# Designing a minibinder against a CarD-like/TRCF domain protein

The target was a protein from Bacillota containing a CarD-like/TRCF RNA polymerase-interacting domain, and the sequence used may be only one domain of it.

Target sequence: MGKKNEEKIIKETKYCKIINQGKVGEGEYTYSIEKIYIKELKRDEVRFCVYKATRRDDETYIPRSLDVTELELIELIKESIREKVFSEGFIEMLKQEINQV

The site spanned strands and loops of the target. It offered nonpolar surface around Tyr15, Cys16, Ile38 and Leu41 and along Tyr61, Ile62 and Pro63, amid charged residues such as Lys11, Glu45, Arg47, Lys52 and Arg64.

Starting minibinder, 90 residues: GLREQLDAVSMFVDAIESMIENNPDLSAREKIFLDDVAEALENIADDPEELREELAELDASPQFQSIAGRFGSGALQYAYEYLKEVVKNN

Structure prediction before any mutation:
Amino acid sequence: MGKKNEEKIIKETKYCKIINQGKVGEGEYTYSIEKIYIKELKRDEVRFCVYKATRRDDETYIPRSLDVTELELIELIKESIREKVFSEGFIEMLKQEINQV
Amino acid sequence: GLREQLDAVSMFVDAIESMIENNPDLSAREKIFLDDVAEALENIADDPEELREELAELDASPQFQSIAGRFGSGALQYAYEYLKEVVKNN
Repeated sequence: MGKKNEEKIIKETKYCKIINQGKVGEGEYTYSIEKIYIKELKRDEVRFCVYKATRRDDETYIPRSLDVTELELIELIKESIREKVFSEGFIEMLKQEINQV
Repeated sequence: GLREQLDAVSMFVDAIESMIENNPDLSAREKIFLDDVAEALENIADDPEELREELAELDASPQFQSIAGRFGSGALQYAYEYLKEVVKNN
């Protein structure tokens, strides 16, 4: 199935646009990895963040995210492997997910 | 009451926006973070329990405290403490 070559903006603020989200819900929380475009820097970054269900909004953004470039992210992954942040089981599962792309 | 709480949120949000506008040394990521804090508070402005939780998280946030310490003003500090006081009493 081919992708549409159409960019859709999920949300836009004065400073950035959210382009894509990979979301996983757990109870009242939704945690997410997102592609965002930073207008001032004119580049995409990867955002790790959390949303919470409130009375007015099922997904209220919690303003404590990590935003990194893909290069910064790969360097963090390399260092995390060296420091044994990830279990061997996690590494194996990650390899399996990557092989399916 | 609720009107005073809404006014206190607006005052704090205005102080954040002023801090962003008046400090060109803020990084792009810092501006995004501050803007997101302001929006989150506006989205829960009528809910004192959610406001208390978010303000407690800001008190504990190294990211927010570092920015406020480096770029904050008396107006920001006043608005922050006023909002905490107003929400505590609701």

The binder met this site mainly through helices 2 and 3. Each variant made one swap in the best design so far and was compared with it. All structures and binding outcomes were computed predictions, with nothing measured.

## 1. V37I

Binder Val37, in helix 2, rested against target Pro63. Swapping it for isoleucine left predicted affinity about level. Ile37 touched the same proline, so the extra carbon apparently found nothing useful, and valine stayed.

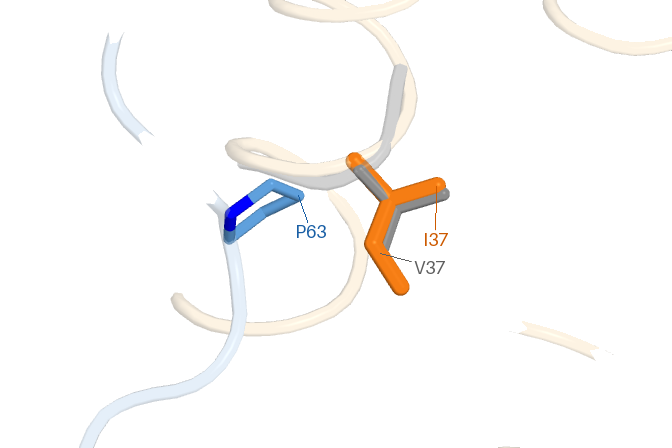
V37I beside target Pro63, with the old side chain gray, the new one orange and the target blue. Here and below, any dashes link polar atoms that lie close in one sampled model; the text goes by what most predictions agree on, which may be fewer bonds.

## 2. R29Y

Binder Arg29, in helix 2, formed salt bridges with target Glu45 and Glu72 and hydrogen-bonded to the Asp67 backbone, but sat near the like charge of target Arg43. With tyrosine, the design ranked about the same. Binder Tyr29 lay against target Ile38, Leu41, Glu45 and Asp67 and hydrogen-bonded to Arg43 and Glu45. Added packing and relief from repulsion may have balanced the lost salt bridges. Arginine was retained.

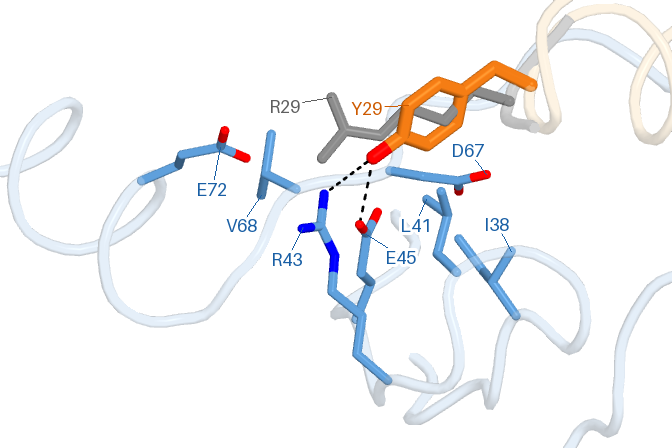
R29Y among target Ile38, Leu41, Arg43, Glu45, Asp67 and Glu72.

## 3. A28N

Binder Ala28, in helix 2, nestled against target Glu40 and Leu41. Predicted affinity fell sharply with asparagine, and the swap was dropped. The variant could not be placed reliably on the target, so its contacts were unknown. A larger, polar group probably fitted poorly where a methyl had met leucine.

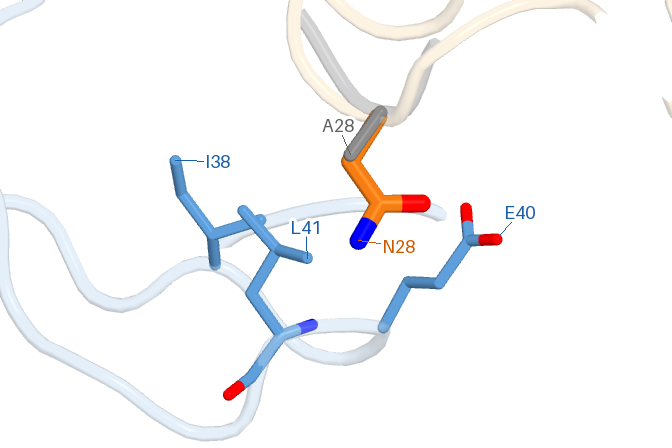
A28N laid onto the earlier design's pose, with target Ile38, Glu40 and Leu41.

## 4. E50Q

Binder Glu50, in helix 3, made a salt bridge with target Lys52. Its neutral counterpart, glutamine, made no real difference to the ranking and was not adopted. Gln50 only grazed target Lys52 and Thr54, suggesting that the bridge contributed little, as is common for charge pairs exposed to water.

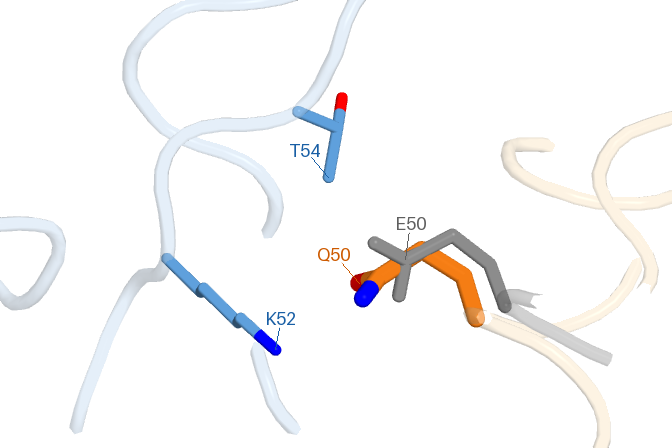
E50Q near target Lys52 and Thr54.

## 5. D36H

Binder Asp36, in helix 2, paired with the charge of target Arg47 and touched Tyr61. Predicted affinity held steady with histidine. His36 gave up the salt bridge and leaned on target Tyr61 and Pro63, perhaps an even trade. The starting design remained the best so far.

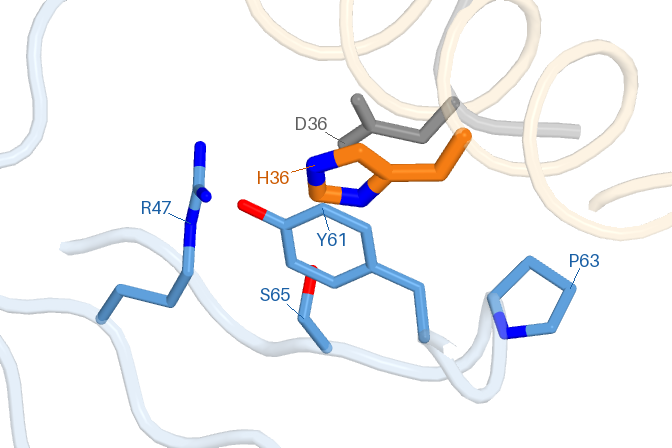
D36H with target Arg47, Tyr61, Pro63 and Ser65.

## 6. E57W

Binder Glu57, in helix 3, lay alongside target Arg64. The tryptophan variant ranked roughly level and was set aside. Trp57 also met Arg64, while binder Arg29 lost its packing against target Asp67. The large ring reached no new partner, which may be why it added nothing.

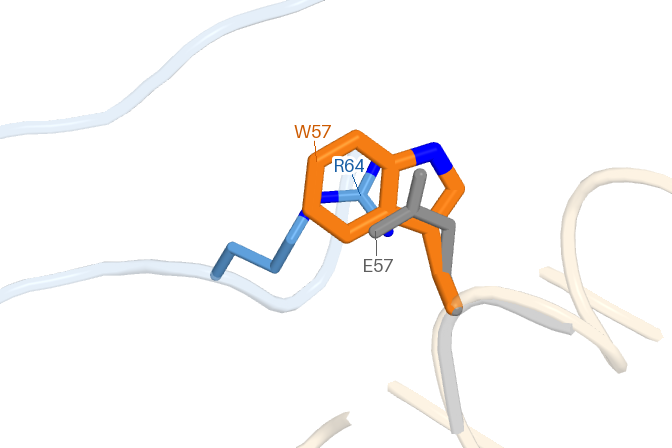
E57W beside target Arg64.

## 7. D7E

Binder Asp7, in helix 1, had no consistent contact with the target. Lengthening it to glutamate left predicted affinity essentially unchanged. Glu7 likewise found no partner, as would be expected away from the interface. Aspartate stayed.

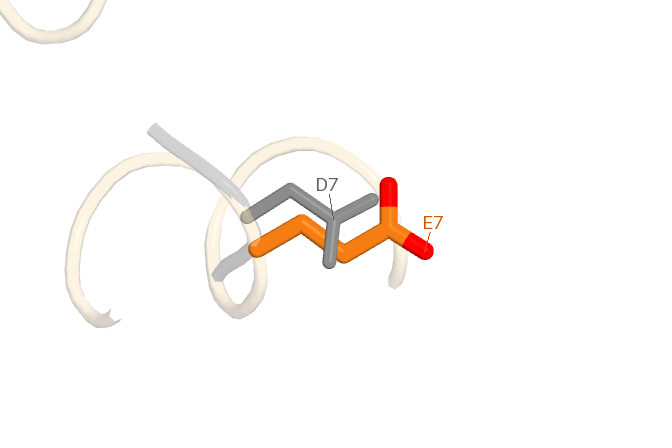
D7E, with no target residue close enough to draw.

## 8. D35E

Binder Asp35, in helix 2, touched target Tyr15. With glutamate, predicted affinity rose, and this variant became the best design so far.

Glu35 kept the Tyr15 contact, settled against target Thr13, and hydrogen-bonded to Thr13 and the Lys14 backbone. Since the charge was unchanged, the likely benefit was reach: an extra methylene brought the carboxylate to new partners. Elsewhere, binder Lys31 and Phe33 gained packing against target Glu40 and Tyr61 respectively, and binder Asn43 gained a hydrogen bond to target Asp57.

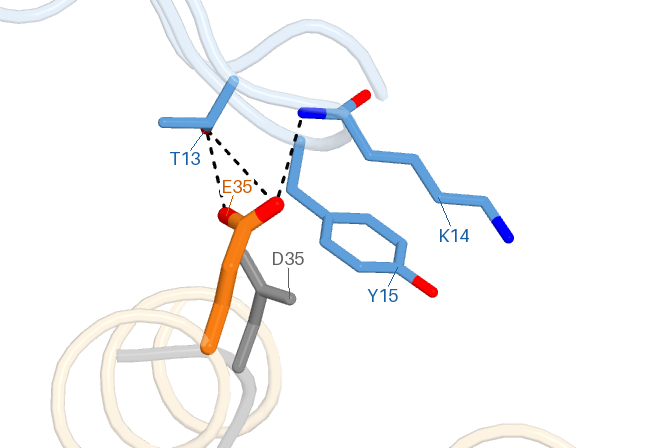
D35E with target Thr13, Lys14 and Tyr15.

## 9. D36N

In the design carrying D35E, binder Asp36 still bridged to target Arg47 and touched Tyr61. The asparagine variant ranked better, so D35E/D36N was carried forward.

Asn36 stayed against Tyr61 without the salt bridge, and binder Asp46 gained a backbone hydrogen bond with target Arg55. The local contacts did not explain the gain. A neutral amide may be cheaper to withdraw from water than a carboxylate, but histidine had also removed the negative charge without benefit, so keeping aspartate's shape may have mattered too.

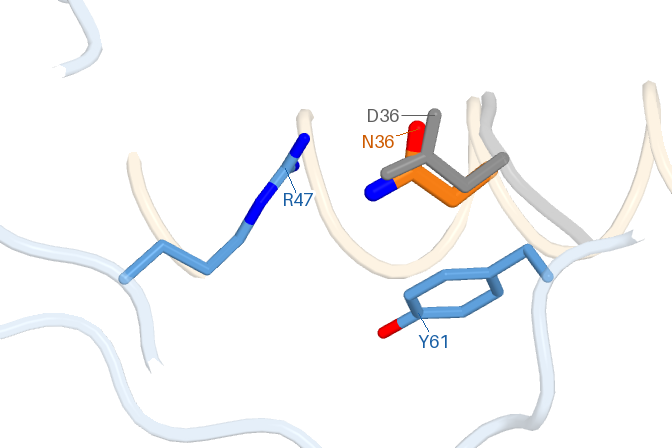
D36N beside target Arg47 and Tyr61.

## 10. N36V

Binder Asn36, resting on target Tyr61, was swapped for valine. The variant ranked far worse and was discarded. No dependable bound arrangement emerged. Valine branches close to the backbone and its side chain cannot hydrogen-bond, and either feature might have suited this spot poorly.

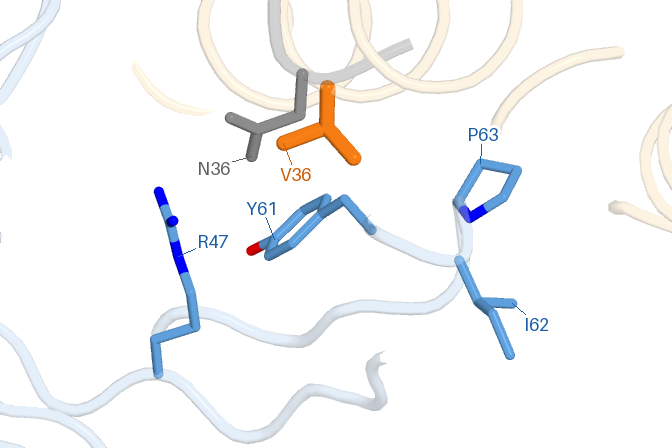
N36V with target Arg47, Tyr61, Ile62 and Pro63.

## 11. E57Y

By now binder Glu57 touched target Ile62 and Pro63 and formed a salt bridge with Arg64. Predicted affinity fell with tyrosine, so glutamate stayed.

Tyr57 contacted the same residues but could not pair charges, and new contacts from binder Glu53 to target Tyr29 and Lys52 did not compensate. The lost bridge was the likely cost. That would also fit the neutral result of E57W, which was tried when Glu57 had no such bridge to lose.

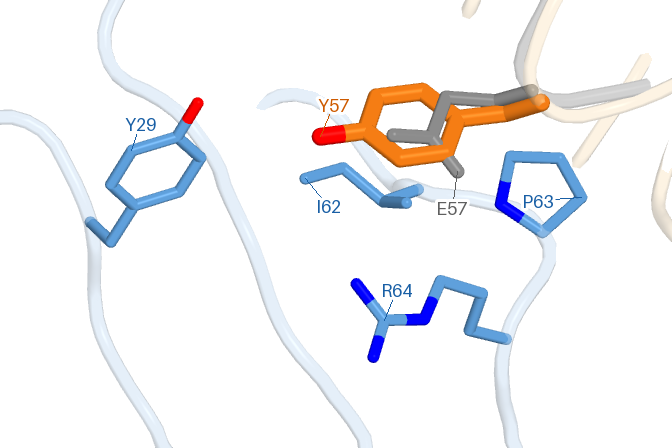
E57Y with target Tyr29, Ile62, Pro63 and Arg64.

## 12. N36Q

Binder Asn36, the neighbour of target Tyr61, was lengthened to glutamine. Predicted affinity fell steeply, and asparagine was kept.

Gln36 left Tyr61 and hydrogen-bonded to target Ser65. Although some packing appeared elsewhere, binder Glu35 lost a hydrogen bond to the target Tyr15 backbone, binder Ala40 parted from target Tyr61, and binder Asn43 lost its bond to target Asp57. The longer amide seemed to have shifted how helix 2 sat.

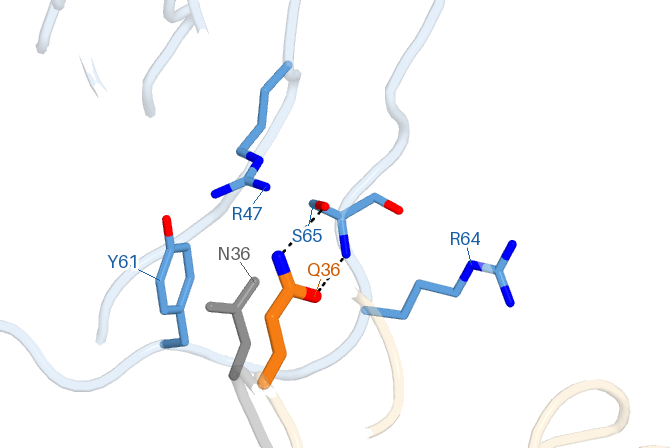
N36Q among target Arg47, Tyr61, Arg64 and Ser65.

## 13. A28M

Binder Ala28 now sat against target Leu41. With methionine there, the design ranked far worse, and the swap was rejected. Its position on the target was uncertain. Since polar asparagine and nonpolar methionine both fared badly, lack of room was the simplest inference.

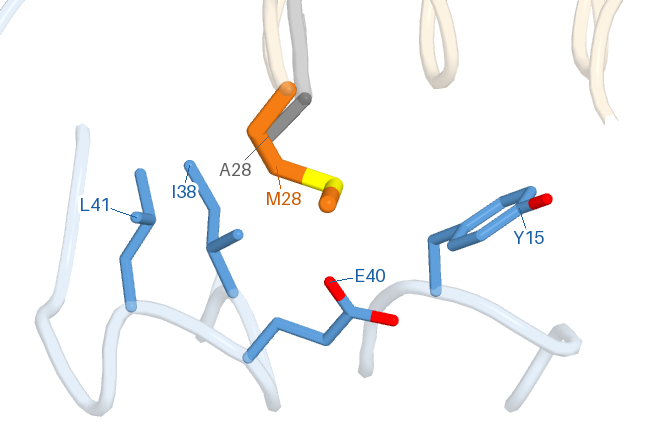
A28M with target Tyr15, Ile38, Glu40 and Leu41.

## 14. E39F

Binder Glu39, in helix 2, formed a salt bridge with target Lys11. Phenylalanine brought a large fall in predicted affinity and was not kept. Phe39 touched target Thr13 instead, and binder Glu35 lost its bond to the target Tyr15 backbone. The ring probably both removed a useful charge pair and disturbed its polar neighbour.

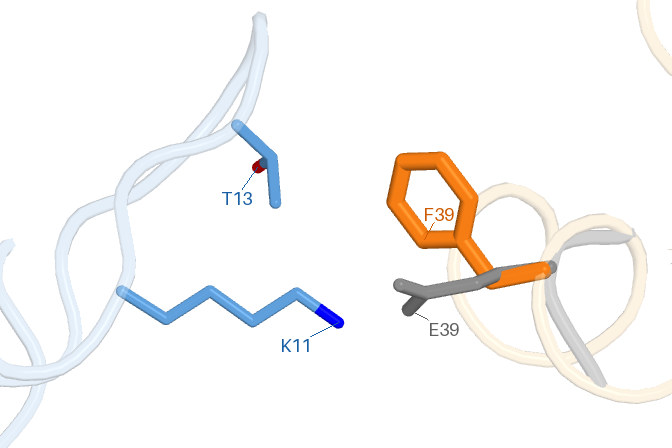
E39F near target Lys11 and Thr13.

## 15. I32K

Binder Ile32, in helix 2, was tucked against target Tyr15, Cys16 and Ile38. The lysine variant ranked far worse, so isoleucine remained. The prediction gave no trustworthy complex to inspect, but placing a charge in this nonpolar patch would be expected to cost both packing and hydration.

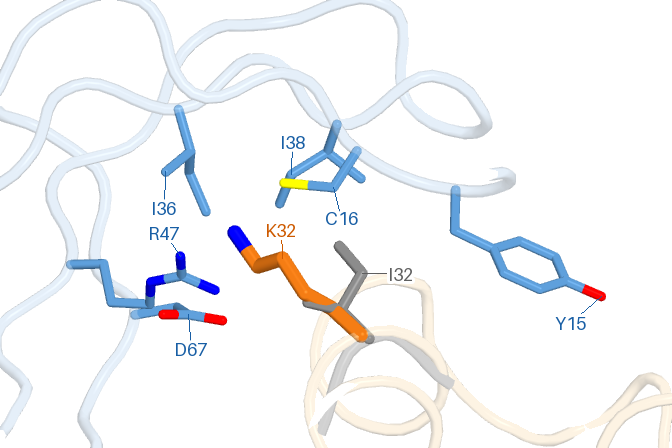
I32K laid onto the earlier design's pose, with target residues including Tyr15, Cys16, Ile36 and Ile38.

## 16. Q63K

Binder Gln63, in helix 4, hydrogen-bonded to the backbone of target Ser65. When it became lysine, predicted affinity fell a long way, and the swap was dropped.

Lys63 merely brushed Ser65. Contacts also shifted along helix 2: binder Ala40 moved from target Tyr61 to Pro63, and binder Glu35 again lost its bond to the target Tyr15 backbone. The lost bonds, or a new positive charge near target Arg64, may have been responsible.

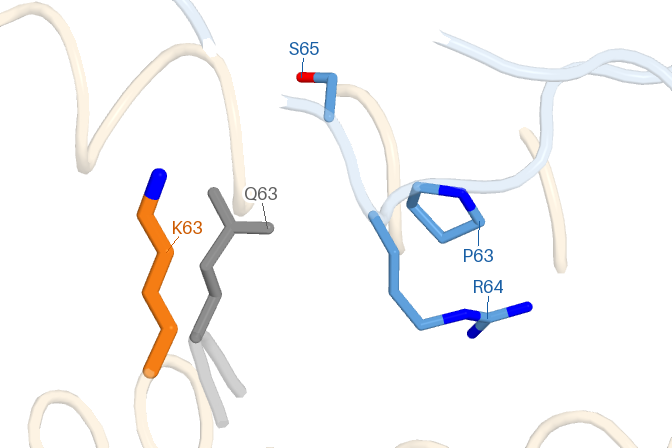
Q63K near target Pro63, Arg64 and Ser65.

## 17. E54Q

Binder Glu54, in helix 3, had begun with a salt bridge to target Arg64 but now only skimmed Tyr61, Ile62 and Pro63. The glutamine variant ranked better and was adopted. Gln54 hydrogen-bonded to the target Tyr61 backbone. An amide can donate a hydrogen bond where a carboxylate cannot, so the swap plausibly turned an unpaired charge into a useful contact.

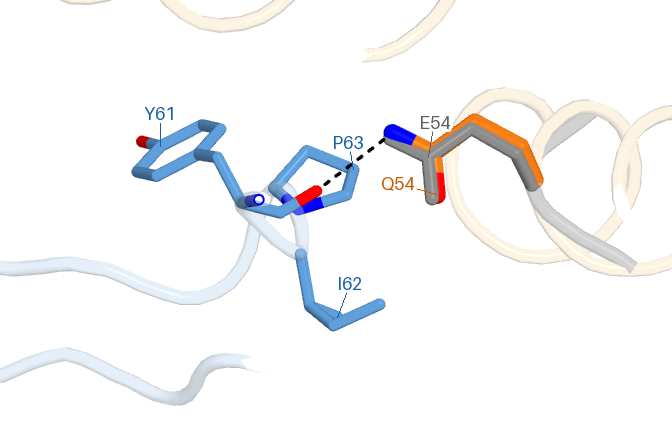
E54Q with target Tyr61, Ile62 and Pro63.

## The resulting design

The best design overall was D35E/D36N/E54Q. It ranked far better than the start, and its interface was predicted with confidence.

Final sequence: GLREQLDAVSMFVDAIESMIENNPDLSAREKIFLENVAEALENIADDPEELREQLAELDASPQFQSIAGRFGSGALQYAYEYLKEVVKNN

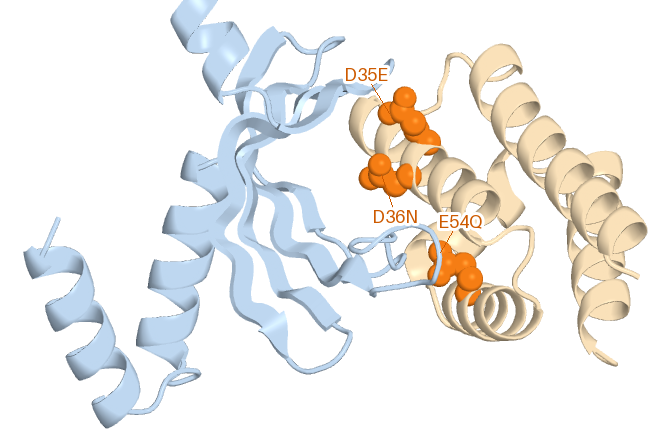
The whole final complex, with the target pale blue, the binder pale orange and the D35E/D36N/E54Q side chains as orange spheres.

## What this target wants from a binder

The predictions favored a closely seated helix 2. On the binder, that meant a small residue at 28 beside target Leu41, and a nonpolar one at 32 against target Tyr15, Cys16 and Ile38. Position 35 did better with an acid long enough to reach target Thr13 and the nearby backbone, 36 with a short neutral amide against target Tyr61, and 39 with an acid facing target Lys11.

In helix 3, they favored glutamine at 54 for the target Tyr61 backbone and glutamate at 57 once it paired with target Arg64. Binder Gln63 was much preferred to lysine, although it was not among the final design's contacts. Binder positions 7, 29, 37 and 50 each tolerated the one swap tried, without gain.

The changes to avoid, by these predictions, were bulk at 28, lysine at 32 or 63, valine or glutamine at 36, and aromatic rings in place of the paired acids at 39 and 57. Every predicted gain came from a modest change in the length or charge of a polar side chain already at the interface.